# Nanobody substitutions against a KEOPS complex subunit

The target is a KEOPS complex subunit from Candidatus Bathyarchaeota archaeon.

Target sequence: MAINRGEACFVMLDTSSKIRIEFSYRDKKTARAIQKSITPDNIDAPDGIHIIVTVDKNKLLLEVDSERSIGSLVSTLDDLLSCIQAAEETLEEI

Starting nanobody, numbered sequentially along the chain: DVQLVESGGGLVQPGGSLRLSCAYSGSLSNAYIMDWYRQAPGKERELVAGILILLLVTADSTNYADSVKGRFTISRDSAKNTVYLQMNSLKPEDTAVYYCNAEGYRPGRDRNYWGQGTQVTVSS

Predicted starting complex, target first:
Amino acid sequence: MAINRGEACFVMLDTSSKIRIEFSYRDKKTARAIQKSITPDNIDAPDGIHIIVTVDKNKLLLEVDSERSIGSLVSTLDDLLSCIQAAEETLEEI
Amino acid sequence: DVQLVESGGGLVQPGGSLRLSCAYSGSLSNAYIMDWYRQAPGKERELVAGILILLLVTADSTNYADSVKGRFTISRDSAKNTVYLQMNSLKPEDTAVYYCNAEGYRPGRDRNYWGQGTQVTVSS
Repeated sequence: MAINRGEACFVMLDTSSKIRIEFSYRDKKTARAIQKSITPDNIDAPDGIHIIVTVDKNKLLLEVDSERSIGSLVSTLDDLLSCIQAAEETLEEI
Repeated sequence: DVQLVESGGGLVQPGGSLRLSCAYSGSLSNAYIMDWYRQAPGKERELVAGILILLLVTADSTNYADSVKGRFTISRDSAKNTVYLQMNSLKPEDTAVYYCNAEGYRPGRDRNYWGQGTQVTVSS
């Protein structure tokens, strides 16, 4: 069965390592459930990487800002997306 | 371990087009970078195009060397584990061996993986 995933919009700036990703879910309740799964307690981001997660309607907005190497940014994104994937799979089983 | 196989190189006339493919096998993370590099004889290997791939996201972030902007397009097919380099308006200066590169950014997997390269020759 296909998972109904949200679409994302990127903004990447030449002079900074900033990524903004927008996920669209079926409703706000779902977006908030995903938001809770990737709180700071669930993400062990290195110093110099800043993560902001907000919900607007059915949308989850993820902003990651890095003062560190591109490798550290990509590793943090990998952890975040893995947590989101796990949370989405859990919600589908309910 | 990740294995990368490039294909699609060849001989083409100036102004022509080629599409390079980079097929990969092995485990990849949910966020990673795939790059195309090229190396002309006697020159250092240089970045041509890169793509930041996020497996839960349909939009990709791409970047290009100034010398290829507007002529080359990097893309991916998530269903086929393949990254492409569409090369249009080819010039003799584009003659090089083109390499696919994947950068793994996980603890214990933080390695660069390289393909063996594919030759592109642009000549009259």

All structures and binding effects described here were computed, and none was measured.

## L54Y and Y105L

The first candidate enlarged L54 in the binder's CDR2 and removed the ring from Y105 in CDR3. Neither had known partners, because the starting design could not be placed reliably on the target. The pair came out behind in the prediction, and the binding mode remained uncertain.

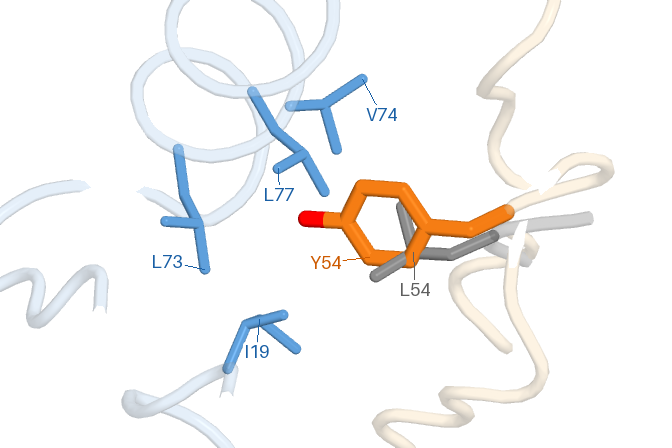
L54Y near target I19, L73, V74 and L77, with the old binder overlaid on the new pose (old side chain gray, new orange, target residues blue). In every panel, a dashed line is a polar contact in that particular model; the text counts only contacts that most of the models share.

## A31T, L54W and L56W

Threonine replaced A31 in CDR1, and tryptophans replaced two CDR2 leucines, all without established contacts. This candidate scored below the starting design. The large rings offered more hydrophobic surface, yet no dependable interface emerged.

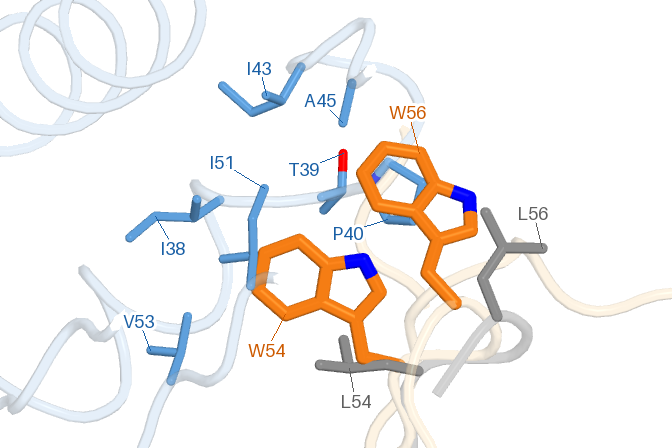
L54W and L56W near target I38, P40, I43 and I51, with the old binder overlaid on the new pose.

## S29P, N30R and A31I

Three consecutive CDR1 residues, none with known partners, gave way to a rigid proline, a positive arginine and a branched isoleucine. Weaker binding was predicted. With the pose still unresolved, no single substitution could be blamed.

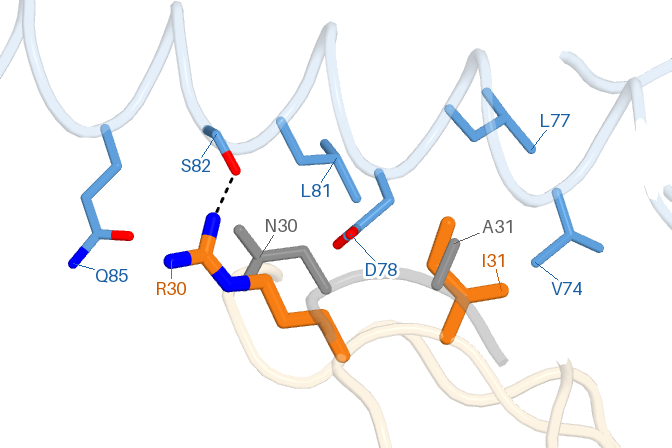
N30R and A31I near target V74, L77, D78, L81, S82 and Q85.

## N30R and L56G

Here the CDR1 arginine was paired with removal of the L56 side chain in CDR2, again at positions without defined contacts. The combination was predicted to be damaging, and the nanobody found no consistent site.

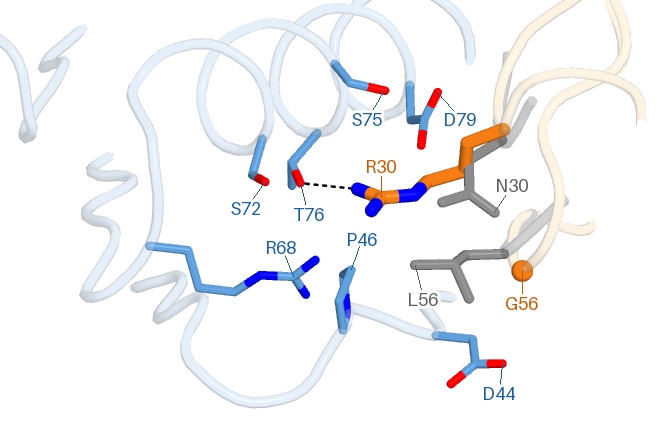
N30R and L56G near target D44, R68, S75 and D79, with the old binder overlaid on the new pose.

## Y32F, L52Y and L56G

In CDR1, Y32 lost its hydroxyl, while in CDR2, L52 became aromatic and L56 became glycine. Their original partners were unknown. The candidate fell behind the start in the prediction and gave no trustworthy contacts to explain why.

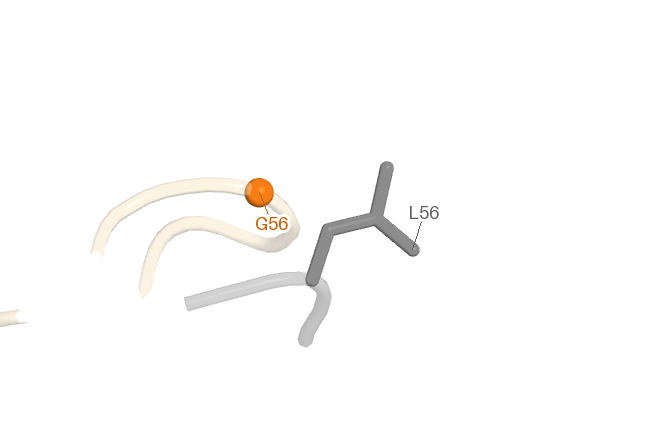
L56G, with the old binder overlaid on the new pose and no target residue close enough to draw.

## A31D, V57D and Y105Q

Aspartates entered CDR1 and CDR2, and glutamine entered CDR3, replacing residues with no assigned partners. This more polar candidate was predicted to bind more weakly. Charges are costly to bury, but the uncertain placement left that explanation untested.

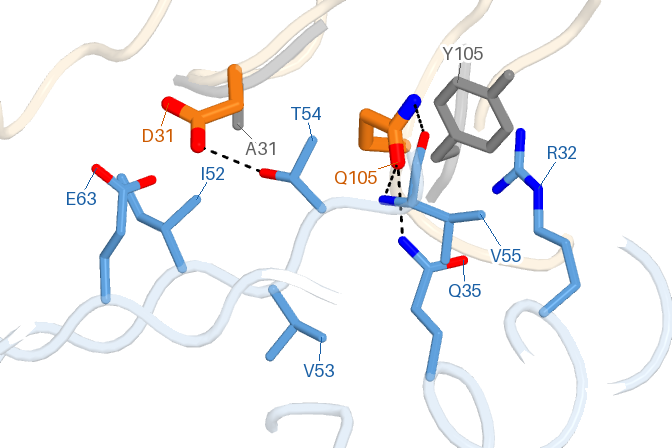
Y105Q and A31D near target R32, Q35, T54 and E63, with the old binder overlaid on the new pose.

## L52W, L55I and Y105F

A bulky tryptophan at CDR2 position 52 accompanied conservative substitutions at 55 and at 105 in CDR3. None of the old residues had a defined role. The result scored below the start and likewise lacked a credible pose.

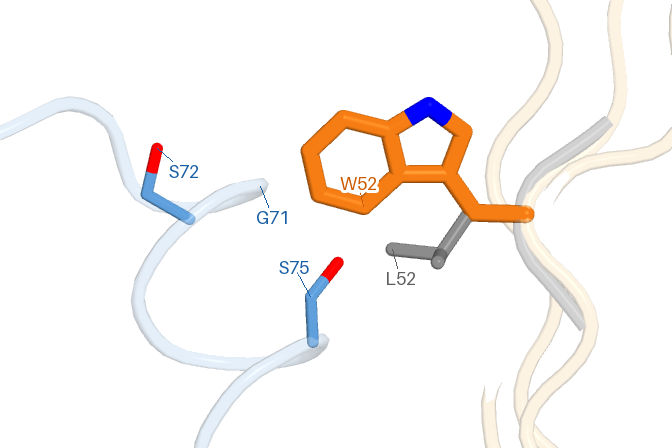
L52W near target G71, S72 and S75, with the old binder overlaid on the new pose.

## L52F and V57F

Phenylalanines replaced two aliphatic CDR2 residues whose partners were undetermined. The prediction put this candidate behind. Adding aromatic bulk to an already hydrophobic loop did not settle its position on the target.

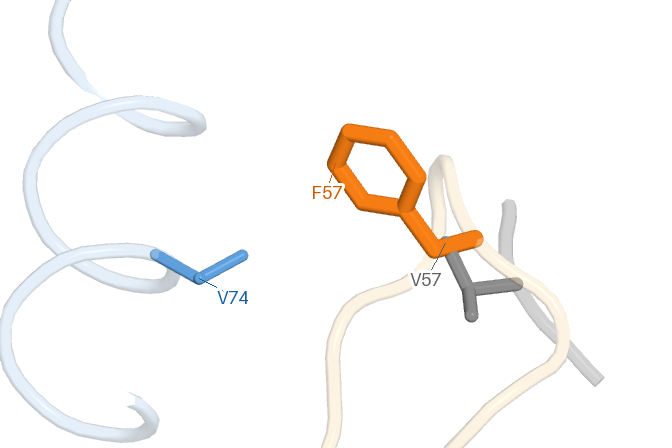
V57F near target V74, with the old binder overlaid on the new pose.

## I33F, A59E and R106A

This candidate placed a ring in CDR1, added a negative charge to CDR2 and removed a positive one from CDR3, all at positions without known contacts. The set was predicted to be damaging. Its pose was too doubtful to reveal a cause.

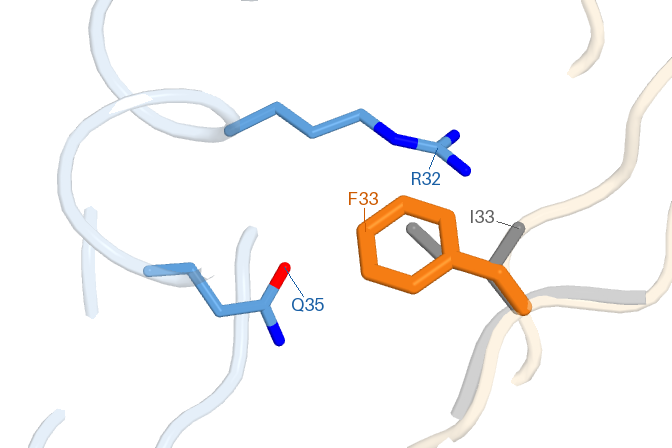
I33F near target R32 and Q35, with the old binder overlaid on the new pose.

## I33F, L52F and L55V

Phenylalanines at CDR1 position 33 and CDR2 position 52 came with a smaller side chain at 55. The old residues had no established partners. Predicted binding was weaker, no clear interface formed, and the start remained the best design so far.

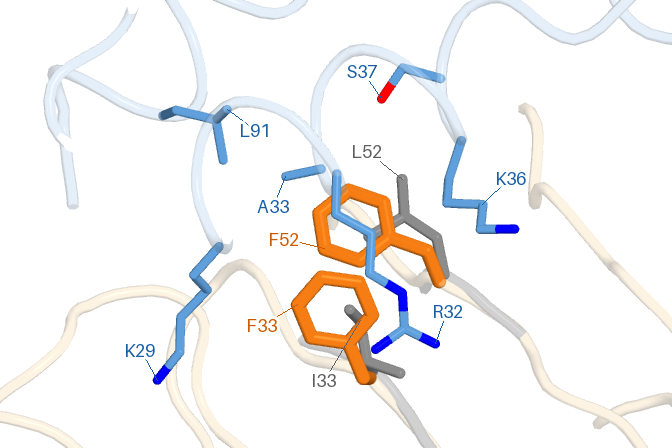
L52F and I33F near target K29, R32, K36 and L91, with the old binder overlaid on the new pose.

## Y32F, I33L and G108R

Two conservative CDR1 substitutions accompanied an arginine in place of G108 in CDR3, again with no earlier contacts to go by. This candidate came out far ahead in the prediction, and all three substitutions were carried forward.

The nanobody now had a defined pose against a target helix. Its F32 grazed target V74, and L33 lightly touched target I70 and V74, while R108 had no persistent partner. Losing a hydroxyl and moving a branch point may have helped CDR1 fit this hydrophobic patch. Extra positive charge may also have suited the nearby acidic residues, but the contributions could not be separated.

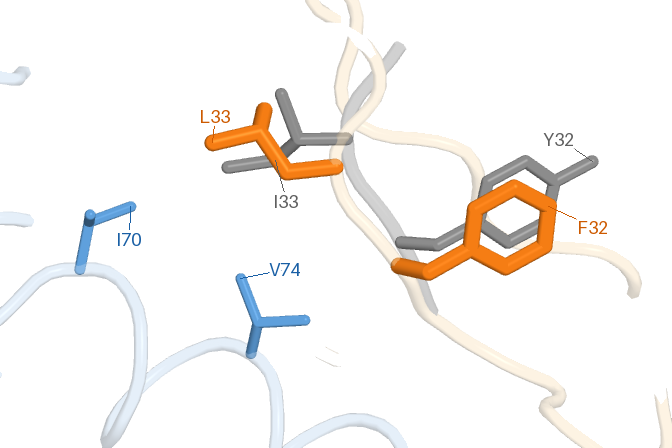
I33L and Y32F near target I70 and V74.

## L52N and R109K

In the best design so far, L52 in CDR2 rested against target V74. R109 in CDR3 lay against target S75, hydrogen-bonded to its backbone and formed salt bridges with target D78 and D79. Substituting asparagine and lysine was predicted to be severely damaging.

The defined pose disappeared, and both substitutions were dropped. Asparagine is a poor partner for valine, and lysine keeps the charge but lacks arginine's broad hydrogen-bonding group. Either change could have been responsible.

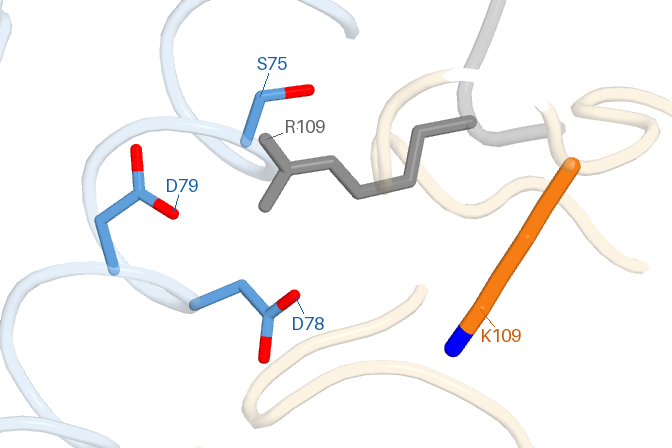
R109K near target S75, D78 and D79, with the variant overlaid on the earlier design's pose.

## L55R and G104L

L55 in CDR2, which had no lasting target contact, became arginine. G104 in CDR3, which only brushed target V74, became leucine. The candidate scored above the best design so far and replaced it.

Neither new side chain engaged the target consistently. Elsewhere, binder L33 settled against target V74, L54 against target L77, and Y105 against target G71. Binder R106 lost its salt bridges to target D78 and D79, and R109 lost its hydrogen bond to the target S75 backbone. The substitutions probably acted indirectly, shifting the loops toward closer packing that outweighed the polar losses.

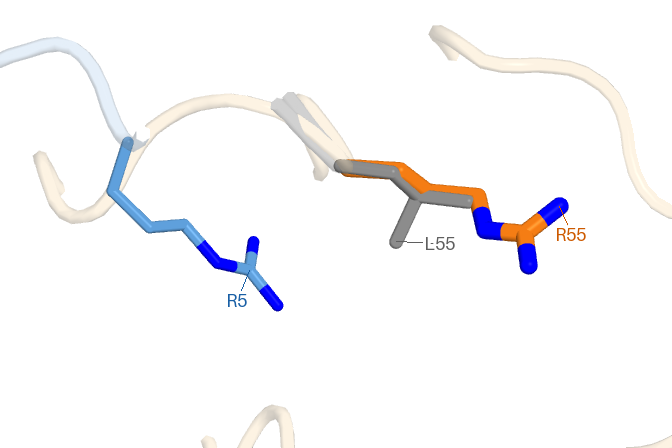
L55R near target R5.

## L52Y and R106N

Tyrosine replaced L52, which now nestled against target F10 and V74, and asparagine replaced R106, now without a regular partner in its CDR3 position. Much weaker binding was predicted, and the pair was discarded.

The binder could no longer be placed reliably. Every candidate that replaced L52 had fallen behind, consistent with a preference for leucine's size and nonpolar shape, although each carried other substitutions. Here, removing a positive charge near an acidic surface may also have mattered.

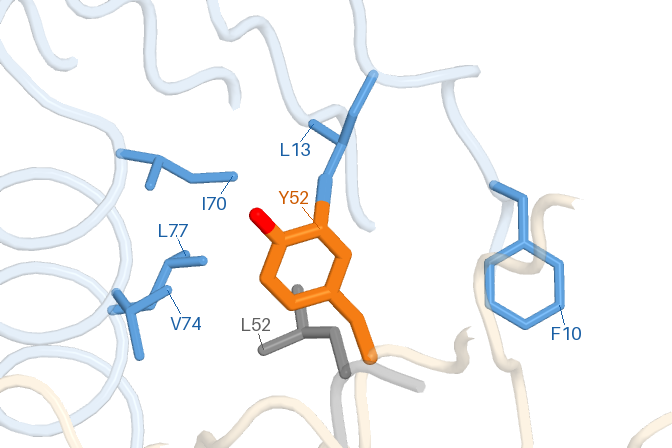
L52Y near target F10, L13, I70, V74 and L77.

## N30R, A31M and R55E

This candidate lengthened two CDR1 residues and reversed the charge at CDR2 position 55, which had no stable contact. N30 had lain against target L81 and hydrogen-bonded to target S82 and Q85, while A31 had fitted against target L77 and D78. Both had bonded to target D78 through their backbones.

The candidate scored far below the best design so far, lost its defined pose and was set aside. Short side chains probably let the CDR1 backbone approach the helix, so longer ones may have forced it away. The charge reversal could also have contributed.

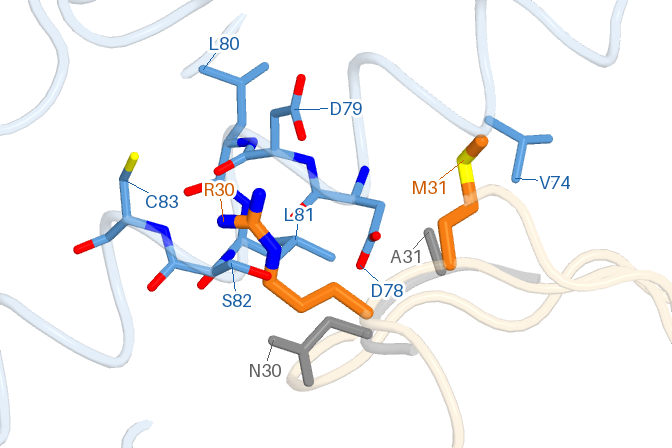
N30R and A31M near target D78, L81 and S82, with the variant overlaid on the earlier design's pose.

## S29G, P107G and D110Y

Glycines replaced S29 in CDR1, which had skimmed target D78, and P107 in CDR3, while tyrosine replaced D110. Neither CDR3 residue had held a target contact. The set was predicted to be advantageous and was kept.

G29 still skimmed target D78, G107 lightly met target S75, and Y110 had no consistent partner. The larger changes lay elsewhere: binder L56 reached target F23, V57 reached target A8, and R106 regained its salt bridge with target D78. Freer backbones and the removal of a negative charge may have let the loops seat better.

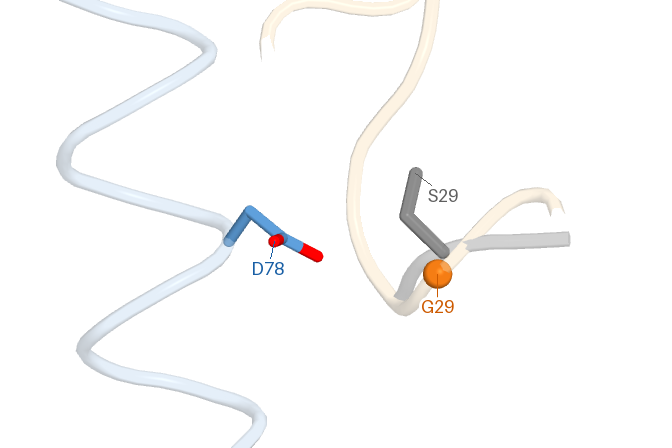
S29G near target D78.

## Y105I and G107L

In CDR3, Y105 had covered target G71, V74 and S75, with a hydrogen bond from its backbone to S75, and G107 had just reached target S75. Replacing them with isoleucine and leucine left the candidate far behind in the prediction, so neither was retained.

I105 still met target G71 and S75 but lost V74 and the hydrogen bond, and L107 had no lasting contact. Binder L52 and framework S61 gained contact with target F10. However, S61 left target L13, L56 left target F23, and R108 lost its hydrogen bond to the target D44 backbone. A flat ring may cover this part of the helix better than a branched chain, or leucine at 107 may have distorted the loop.

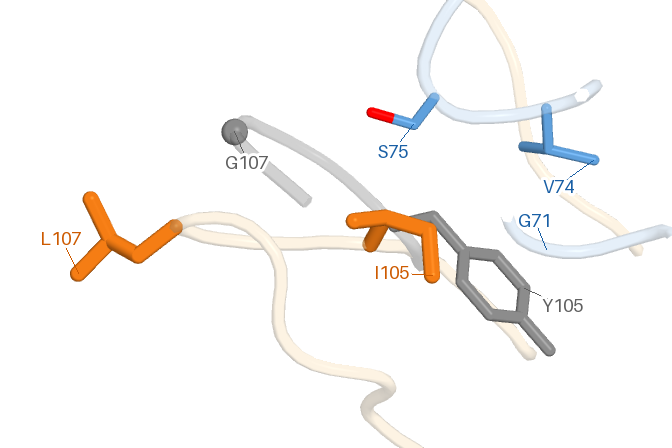
Y105I and G107L near target G71, V74 and S75.

## The resulting design

The overall best design carried S29G, Y32F, I33L, L55R, G104L, P107G, G108R and D110Y. It scored far above the start, with a moderately confident predicted interface.

Final sequence: DVQLVESGGGLVQPGGSLRLSCAYSGSLGNAFLMDWYRQAPGKERELVAGILILRLVTADSTNYADSVKGRFTISRDSAKNTVYLQMNSLKPEDTAVYYCNAELYRGRRYRNYWGQGTQVTVSS

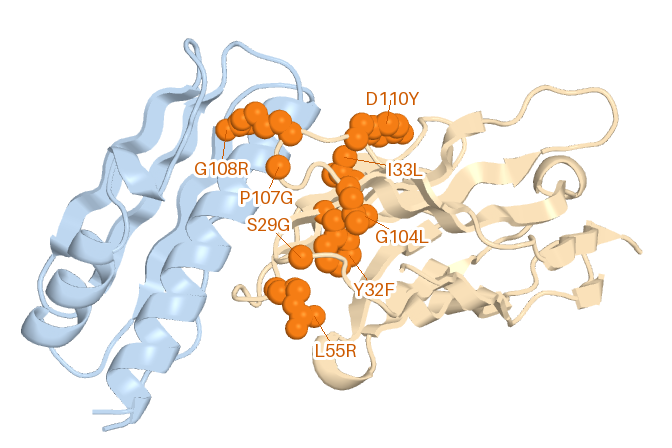
The final complex, with the target pale blue, the binder pale orange and side chains that differ from the start as orange spheres.

## What this target wants from a binder

The predictions favor close contact along the target helix from I70 to Q85. In CDR1, that means compact N30 and A31, whose backbones bond to target D78, with N30 also bonding to target S82 and Q85. Leucine at binder position 33 covers target V74.

In CDR2, they favor aliphatic side chains. L54 meets target L77 and L81, and L56 spans helix residues L81, I84 and Q85 and strand residue F23. Binder V57 reaches target A8, V11 and I21, while A59 and framework S61 rest on target V11 and L13, respectively.

In CDR3, they favor tyrosine at 105 over target G71, V74 and S75, glycine at 107, and arginines facing the acidic residues. R106 pairs with target D78. R108, initially unengaged, pairs with target D79 and also contacts target D44, P46 and S75.

The predictions argue against lengthening binder residues 30 and 31, putting polar or aromatic residues at 52, replacing Y105 or stripping arginines from CDR3. Because substitutions always came in groups, these preferences remain inferences.